# Editing a minibinder against an XkdX family protein

The target is an XkdX family protein from Bacillales.

Target sequence: MILGFRTSTYARDIYLYGNRTFAQVPVEYTEPIKEYAANTFSDAQLLSALTNGWVTQQEYDDTLAYKAV

Starting binder sequence: SRARREQLKEILRLRFRDFRKQVRNATEEMIDQFVELLAYEARVYGIDALLDLFAEFREKAAEIAKGGGEESERALERLLSETESRAIRILDQ

Predicted complex (target, then binder):
């Protein structure tokens, strides 16, 4: 079961704080985290996570694909 | 280090806020997962007093969750507020 407080926690840790990577979360949270981040964090915050090396290019690209049109 | 403690205070406030949104039907499993998330951050920042506090919270919250209903929900809300306040006080030391 996907819990909202876990999803938001993981997303902030990965994209905003750099305290956790996608390899350090349960696999079932991978896509929910990307979707949450796309809908919650600014383009600058998402790019900063890529620039800082906190997420891979693929993870960054996947996240952007979730953004609303 | 002061900047790191202020950052952790903000992180913890957000985690308590997010969990409160889902406390209405909190289970022992949800409480365990919430405590795991709290403990992770305490370890990253190296603050053992928080680990002790969160272990205490885990025990009390699990007991409350066994009761169920509105009274259990209110008791859990009080415990969450108390625990958050104590965590902030630890970080202000």
């Amino acid at each position: 079961m996907i819990l909202g407080f876990r999803t938001s926690t993981y997303a902030r840790d990965i994209y905003l704080y750099g305290n956790r990577t996608f390899a350090q979360v349960p696999v079932e949270y991978t896509e929910p985290i990307k979707e949450y981040a796309a809908n919650t964090f600014s383009d600058a915050q998402l790019l900063s996570a890529l620039t800082n090396g906190w997420v891979t290019q693929q993870e960054y690209d996947d996240t952007l694909a979730y953004k609303a049109v | 280090s002061r900047a790191r403690r202020e950052q952790l205070k903000e992180i913890l406030r957000l985690r308590f806020r997010d969990f409160r949104k889902q406390v209405r039907n909190a289970t022992e499993e949800m409480i365990d997962q919430f405590v795991e998330l709290l403990a992770y951050e305490a370890r990253v920042y190296g603050i053992d007093a928080l680990l002790d506090l969160f272990a205490e919270f885990r025990e009390k919250a699990a007991e409350i969750a066994k009761g169920g209903g509105e009274e259990s929900e209110r008791a859990l809300e009080r415990l969450l507020s108390e625990t958050e306040s104590r965590a902030i006080r630890i970080l202000d030391q």

All structures and outcomes here are computed rather than measured, so every effect on binding is a prediction.

## Round 1: Glutamate in place of Gln22, leucine in place of Gln33

With glutamate in place of Gln22 and leucine in place of Gln33, the design is a better predicted binder. In helix 1, position 22 loses a hydrogen bond to the backbone of target Phe5 and now only grazes that residue. In helix 2, Leu33 lies against target Phe5 and Arg6 as glutamine does, but cannot hydrogen-bond to Arg6. A nonpolar side chain may suit this patch, though neither edit is tested alone. This design becomes the parent, the basis for further edits.

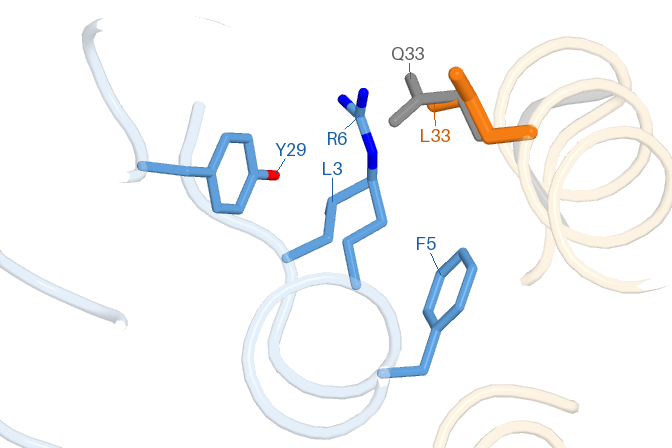
Leucine in place of Gln33 near target Phe5 and Arg6, with the old side chain gray, the new one orange and target residues blue. Only one of the repeated predictions is pictured each time, with dashes for its possible hydrogen bonds; a bond that most other predictions lack is treated as absent in the text.

## Round 2: Tryptophan in place of Asp18, valine in place of Tyr40

Tryptophan in place of Asp18, together with valine in place of Tyr40, is predicted to be severely damaging. The parent's Asp18, in helix 1, touches target Phe5, hydrogen-bonds to Ser8 and forms a salt bridge with Arg12. Its Tyr40, in helix 2, rests on target Asn19 and Arg20 and hydrogen-bonds to the Asn19 backbone. The variant has no reliable placement on the target, and either edit could be responsible. Both are dropped.

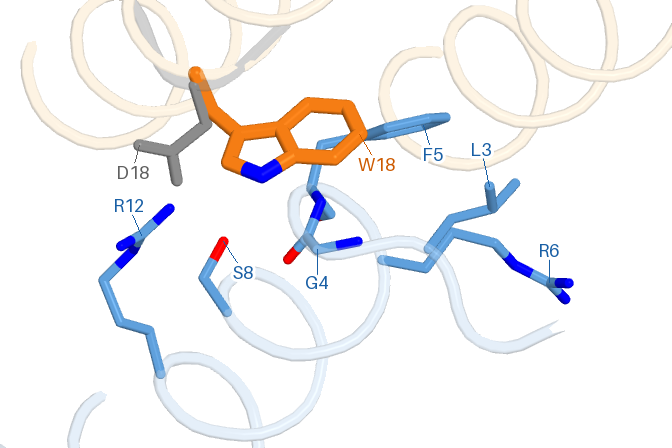
Tryptophan in place of Asp18, overlaid on the parent's pose beside target Phe5, Ser8 and Arg12.

## Round 3: Glutamine in place of Tyr45

Glutamine in place of Tyr45, in helix 2, makes a far poorer predicted binder. The tyrosine only brushes target Asn19, and glutamine makes no lasting contact, so the contacts do not explain a loss this large. The parent keeps Tyr45.

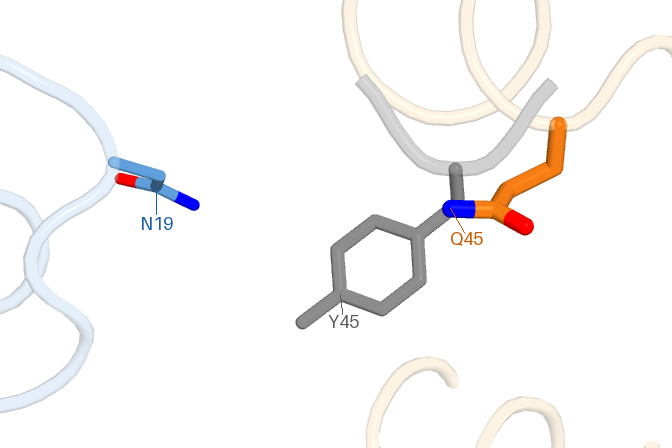
Glutamine in place of Tyr45, with target Asn19.

## Round 4: Tyrosine in place of Asp18

A binder with tyrosine in place of Asp18 is predicted to be much poorer, and the edit is discarded. Its position on the target is uncertain. Tyrosine can form hydrogen bonds, but it has no charge to pair with target Arg12 and is probably too long to meet Ser8 as aspartate does.

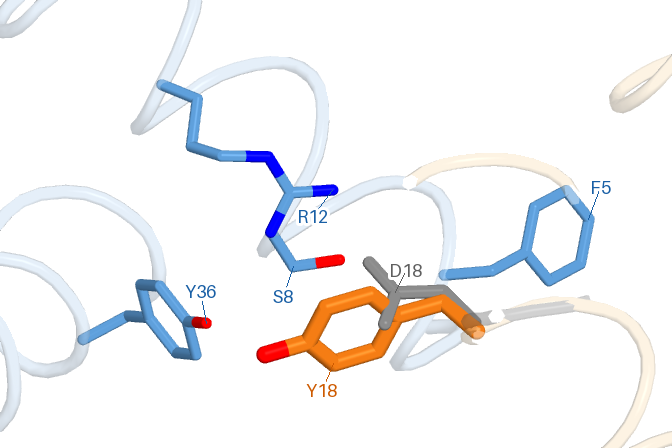
Tyrosine in place of Asp18, superimposed on the parent's pose near target Phe5, Ser8 and Arg12.

## Round 5: Valine in place of Ile11, alanine in place of Leu37

Combining valine in place of Ile11 with alanine in place of Leu37 is predicted to be highly damaging. In the parent, Ile11 of helix 1 leans on target Tyr17, while Leu37 of helix 2 sits among target Phe5, Arg6, Thr9 and Tyr10. Shorter side chains may leave gaps, but no dependable complex emerges and the two effects cannot be separated. The parent stands.

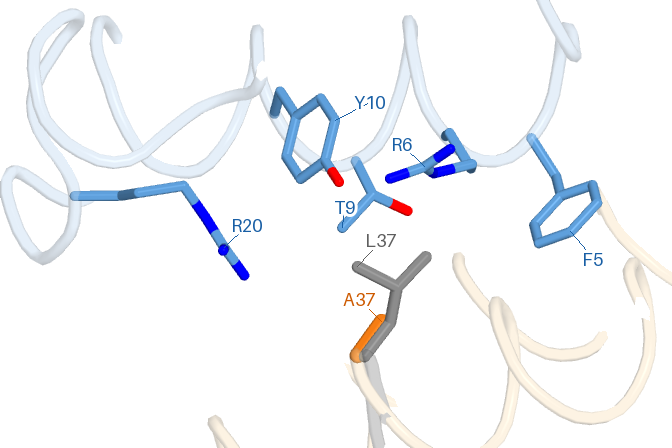
Alanine in place of Leu37, overlaid on the parent's pose among target Phe5, Arg6, Thr9 and Tyr10.

## Round 6: Glycine in place of Asp18

Glycine in place of Asp18 yields a much poorer predicted binder, with no settled binding mode, and is not kept. Glycine offers no side chain to target Ser8 or Arg12 and tends to loosen helices. Since both tiny and bulky replacements fare badly, the likely common cause is loss of the carboxylate.

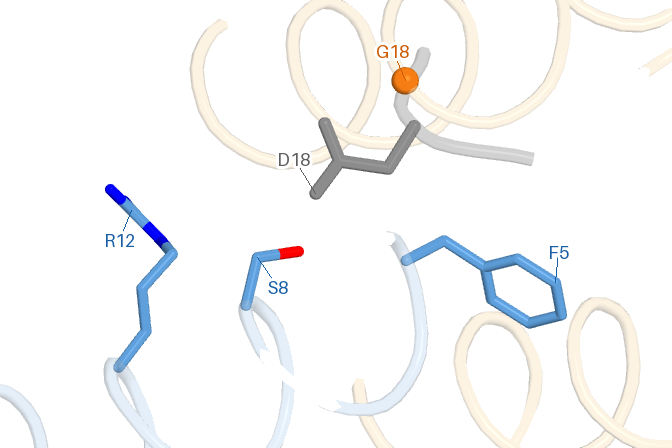
Glycine in place of Asp18, with target Phe5, Ser8 and Arg12.

## Round 7: Valine in place of Phe19

For valine in place of Phe19, the predicted effect is strongly damaging. The parent's Phe19 reaches from helix 1 to the target's Phe5, whereas the variant cannot be placed with confidence. Valine is probably too short to replace that contact between aromatic residues, and Phe19 stays.

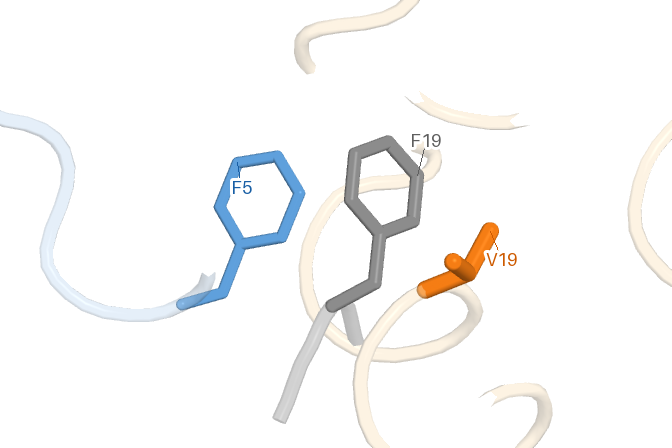
Valine in place of Phe19, beside target Phe5.

## Round 8: Lysine in place of Phe34

Putting lysine in place of Phe34 gives a far poorer predicted binder. Binder Phe34 meets target Phe5 from helix 2. Lysine would bring a charge into this nonpolar cluster, which may be why no convincing complex forms. The parent is unchanged.

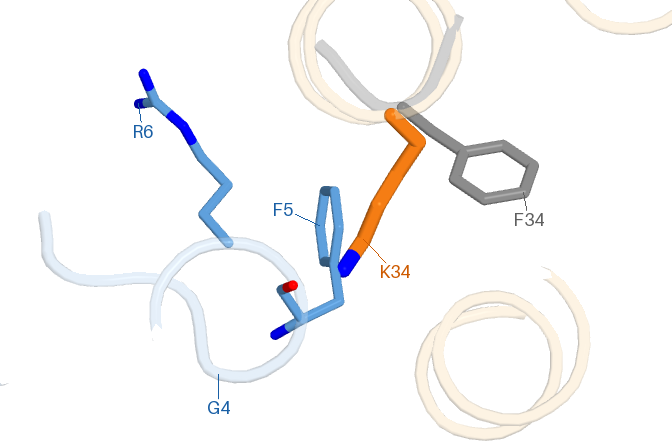
Lysine in place of Phe34, laid over the parent's pose near target Gly4, Phe5 and Arg6.

## Round 9: Tyrosine in place of Glu22

Tyrosine in place of Glu22 is predicted to be advantageous. Where glutamate hardly reaches target Phe5, tyrosine lies against it and hydrogen-bonds to the backbone of target Gly4. The gain could come from these contacts or from removing a charge beside a hydrophobic ring. Tyr22 joins the parent.

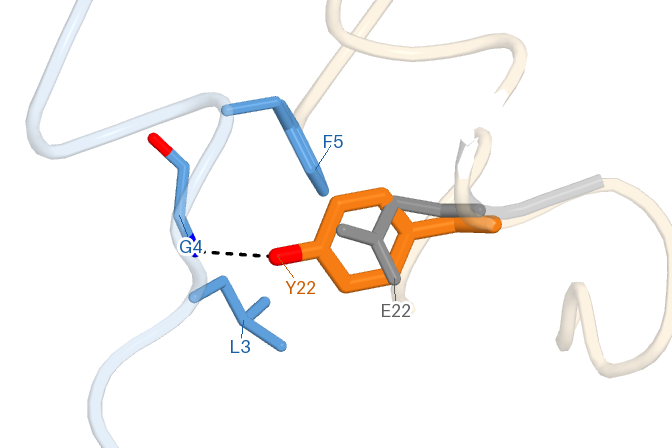
Tyrosine in place of Glu22, with target Leu3, Gly4 and Phe5.

## Round 10: Threonine in place of Tyr40, glutamate in place of Arg89

With threonine in place of Tyr40 and glutamate in place of Arg89, the design is a much poorer predicted binder. It has no well-defined position on the target. The parent's Tyr40 contacts target Arg20 and the Asn19 backbone, while its Arg89, in helix 4, has no persistent target partner. Losing the ring is thus the likelier cause, although the charge reversal may contribute. Neither edit is kept.

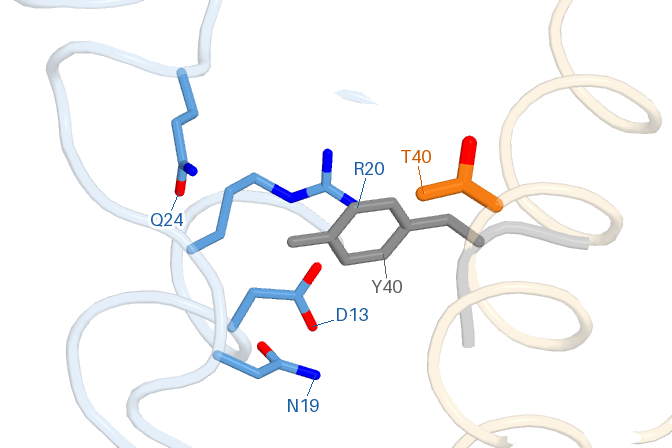
Threonine in place of Tyr40, near target Asn19 and Arg20.

## Round 11: Methionine in place of Leu14

Methionine in place of Leu14, in helix 1, is predicted to be damaging. Both side chains rest on target Arg12. Elsewhere, binder Tyr22 gains packing against target Gly4, while binder Leu33 loses touch with target Phe5. These shifts do not clearly explain the result, though the more flexible methionine may seat the binder less well. Leu14 remains.

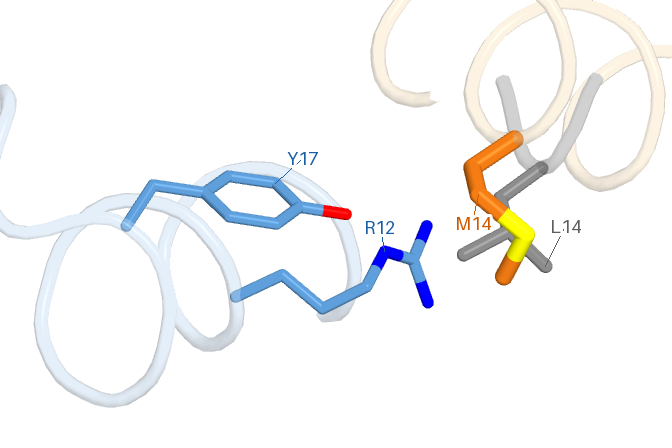
Methionine in place of Leu14, with target Arg12 and Tyr17.

## Round 12: Proline in place of Arg15, asparagine in place of Phe19

Proline in place of Arg15 and asparagine in place of Phe19 together make a far poorer predicted binder. The parent's Arg15 touches target Thr9 and forms a salt bridge with Asp13, and its Phe19 meets target Phe5. Proline may distort helix 1, and asparagine gives up an aromatic surface. Either could account for the lack of a reliable complex, and both are set aside.

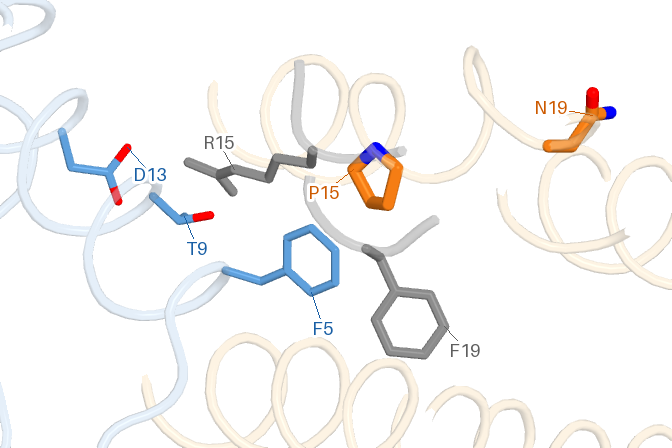
Proline in place of Arg15 and asparagine in place of Phe19, with target Phe5, Thr9 and Asp13.

## Round 13: Glutamine in place of Leu14, tryptophan in place of Leu33

Pairing glutamine in place of Leu14 with tryptophan in place of Leu33 is predicted to be very damaging. The variant's placement is unresolved. Glutamine may fit less well than leucine against target Arg12, and tryptophan may crowd target Phe5 and Arg6, which Leu33 touches. Their shares of the loss are unknown, and the parent retains both leucines.

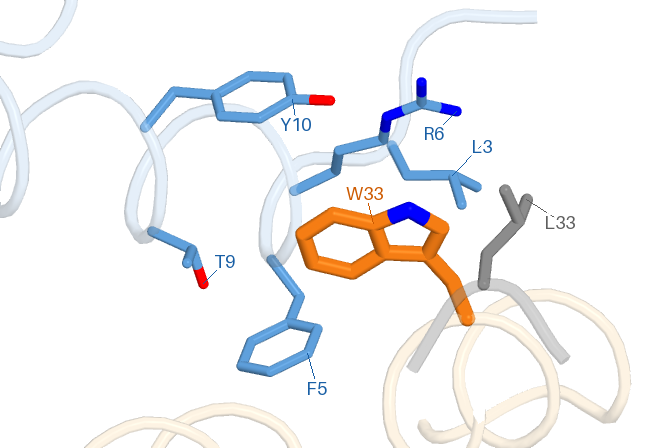
Tryptophan in place of Leu33, near target Leu3, Phe5 and Arg6.

## Round 14: Tyrosine in place of Ile11

Tyrosine in place of Ile11 produces a much poorer predicted binder and is dropped. Isoleucine supplies a compact nonpolar surface for target Tyr17. A long aromatic side chain may not fit there, although the modeled complex is too uncertain to show this.

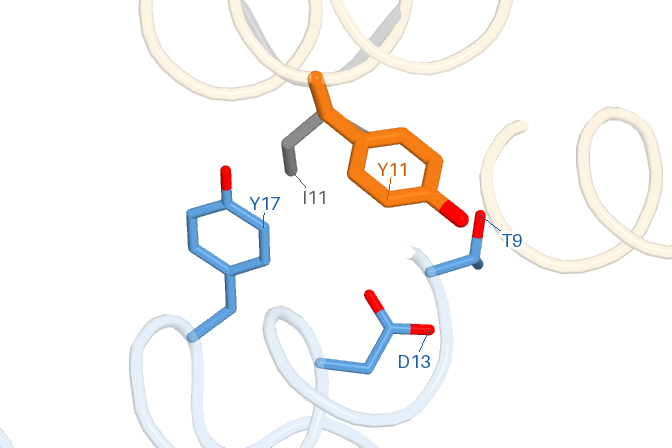
Tyrosine in place of Ile11, superimposed on the parent's pose near target Thr9, Asp13 and Tyr17.

## Round 15: Aspartate in place of Leu37, phenylalanine in place of Tyr40

Aspartate in place of Leu37, together with phenylalanine in place of Tyr40, is predicted to be advantageous. Position 37 trades packing against target Phe5, Arg6 and Thr9 for salt bridges with target Arg6 and Arg20. It still touches target Tyr10 and now hydrogen-bonds to it. Binder Phe40 keeps a ring against target Arg20 but loses the hydrogen bond to the Asn19 backbone.

Elsewhere in the binder, Gln7 now meets target Tyr17, Met30 reaches target Phe5 and Tyr45 hydrogen-bonds to target Asn19, while Leu33 parts from target Phe5. A carboxylate between arginines is a plausible source of the gain, but the credit belongs to the pair. Both edits pass into the parent.

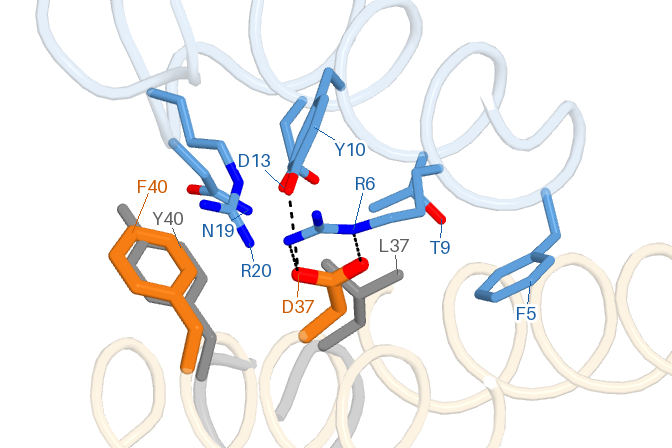
Aspartate in place of Leu37 and phenylalanine in place of Tyr40, with target Arg6, Tyr10, Asn19 and Arg20.

## Round 16: Threonine in place of Tyr22

Threonine in place of Tyr22 is predicted to be tolerated, leaving the design about level with the parent. The hydrogen bond to target Gly4 disappears, and contact with Phe5 becomes marginal. This suggests that the gain in round 9 owes more to removing glutamate than to adding a ring, although the parent has changed in between. Tyr22 is retained.

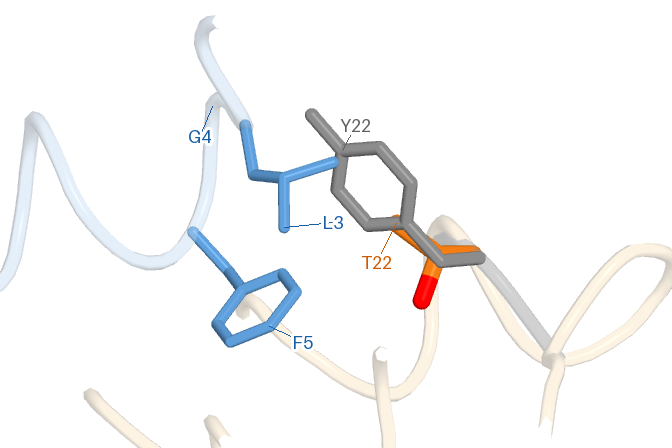
Threonine in place of Tyr22, with target Leu3, Gly4 and Phe5.

## Round 17: Glutamine in place of Arg15

With glutamine in place of Arg15, the design is a better predicted binder. Arginine forms a salt bridge with target Asp13, but also sits near the positive charge of target Arg20. Glutamine loses both interactions and preserves the contact with target Thr9. Relief from repulsion appears to outweigh the lost salt bridge, and Gln15 is carried forward.

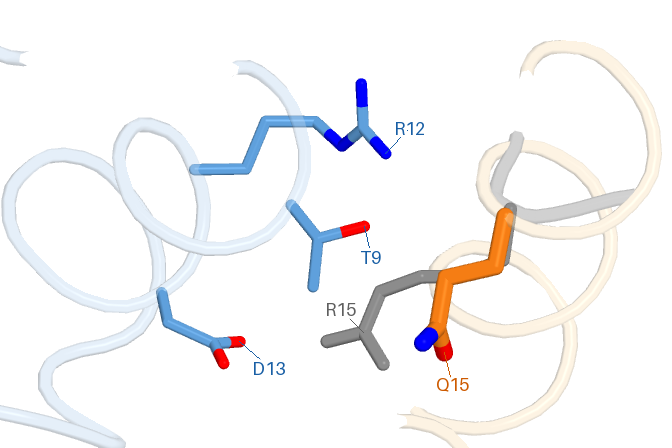
Glutamine in place of Arg15, with target Thr9, Arg12 and Asp13.

## Round 18: Glutamine in place of Leu33, proline in place of Glu41

Introducing glutamine in place of Leu33 and proline in place of Glu41 is predicted to be damaging. Position 33 still touches target Arg6. Position 41 sheds an unfavorable approach to target Asp13 but loses its hydrogen bond to Asn19, and binder Asp37 loses its contacts with target Tyr10 and Arg20. Proline may disturb helix 2, though its effect is not isolated. Neither edit is adopted.

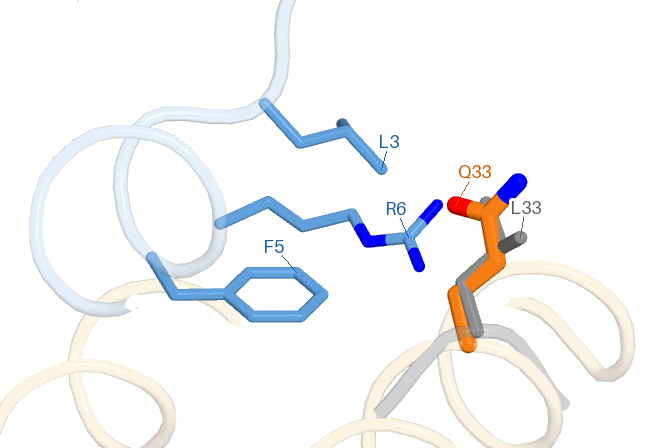
Glutamine in place of Leu33, with target Leu3, Phe5 and Arg6.

## The final design

The best design is the parent from round 17, a far better predicted binder than the start. It carries Gln15, Tyr22, Leu33, Asp37 and Phe40.

Final binder sequence: SRARREQLKEILRLQFRDFRKYVRNATEEMIDLFVEDLAFEARVYGIDALLDLFAEFREKAAEIAKGGGEESERALERLLSETESRAIRILDQ

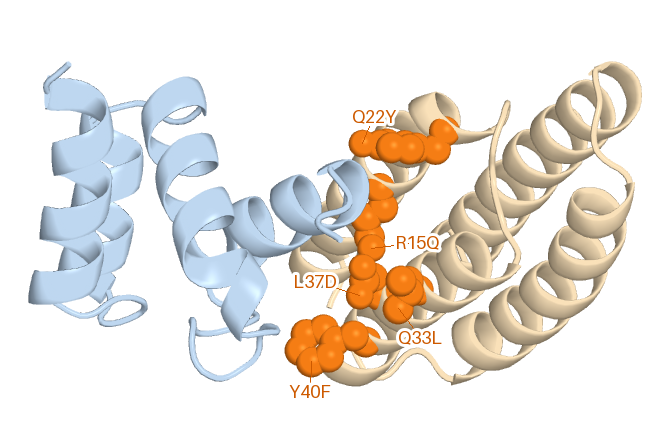
The whole final complex, with the target pale blue, the binder pale orange and side chains that differ from the start as orange spheres.

## What this target wants from a binder

The predictions favor a nonpolar cradle for target Phe5, built from binder Phe19, Met30 and Phe34. Nearby, position 22 accepts tyrosine or threonine, with glutamate less favored. Medium-sized aliphatic side chains appear to suit binder positions 11, 14 and 33, against target Tyr17, Arg12 and Arg6 respectively.

They also favor short acidic side chains facing the target's arginines: Asp18 for target Arg12 and Ser8, and Asp37 for target Arg6, Arg20 and Tyr10. The evidence is firmer for Asp18, since Asp37 is tested only alongside Phe40. Neutral glutamine is preferred to arginine at binder position 15, and aromatic rings at 40 and 45 seem worth keeping near target Asn19 and Arg20.

The predictions argue against replacing binder Asp18, shrinking Phe19, putting a positive charge at 34 or a bulky ring at 11. On the weaker evidence of paired edits, they also disfavor small branched residues at 40 and proline in either contacting helix.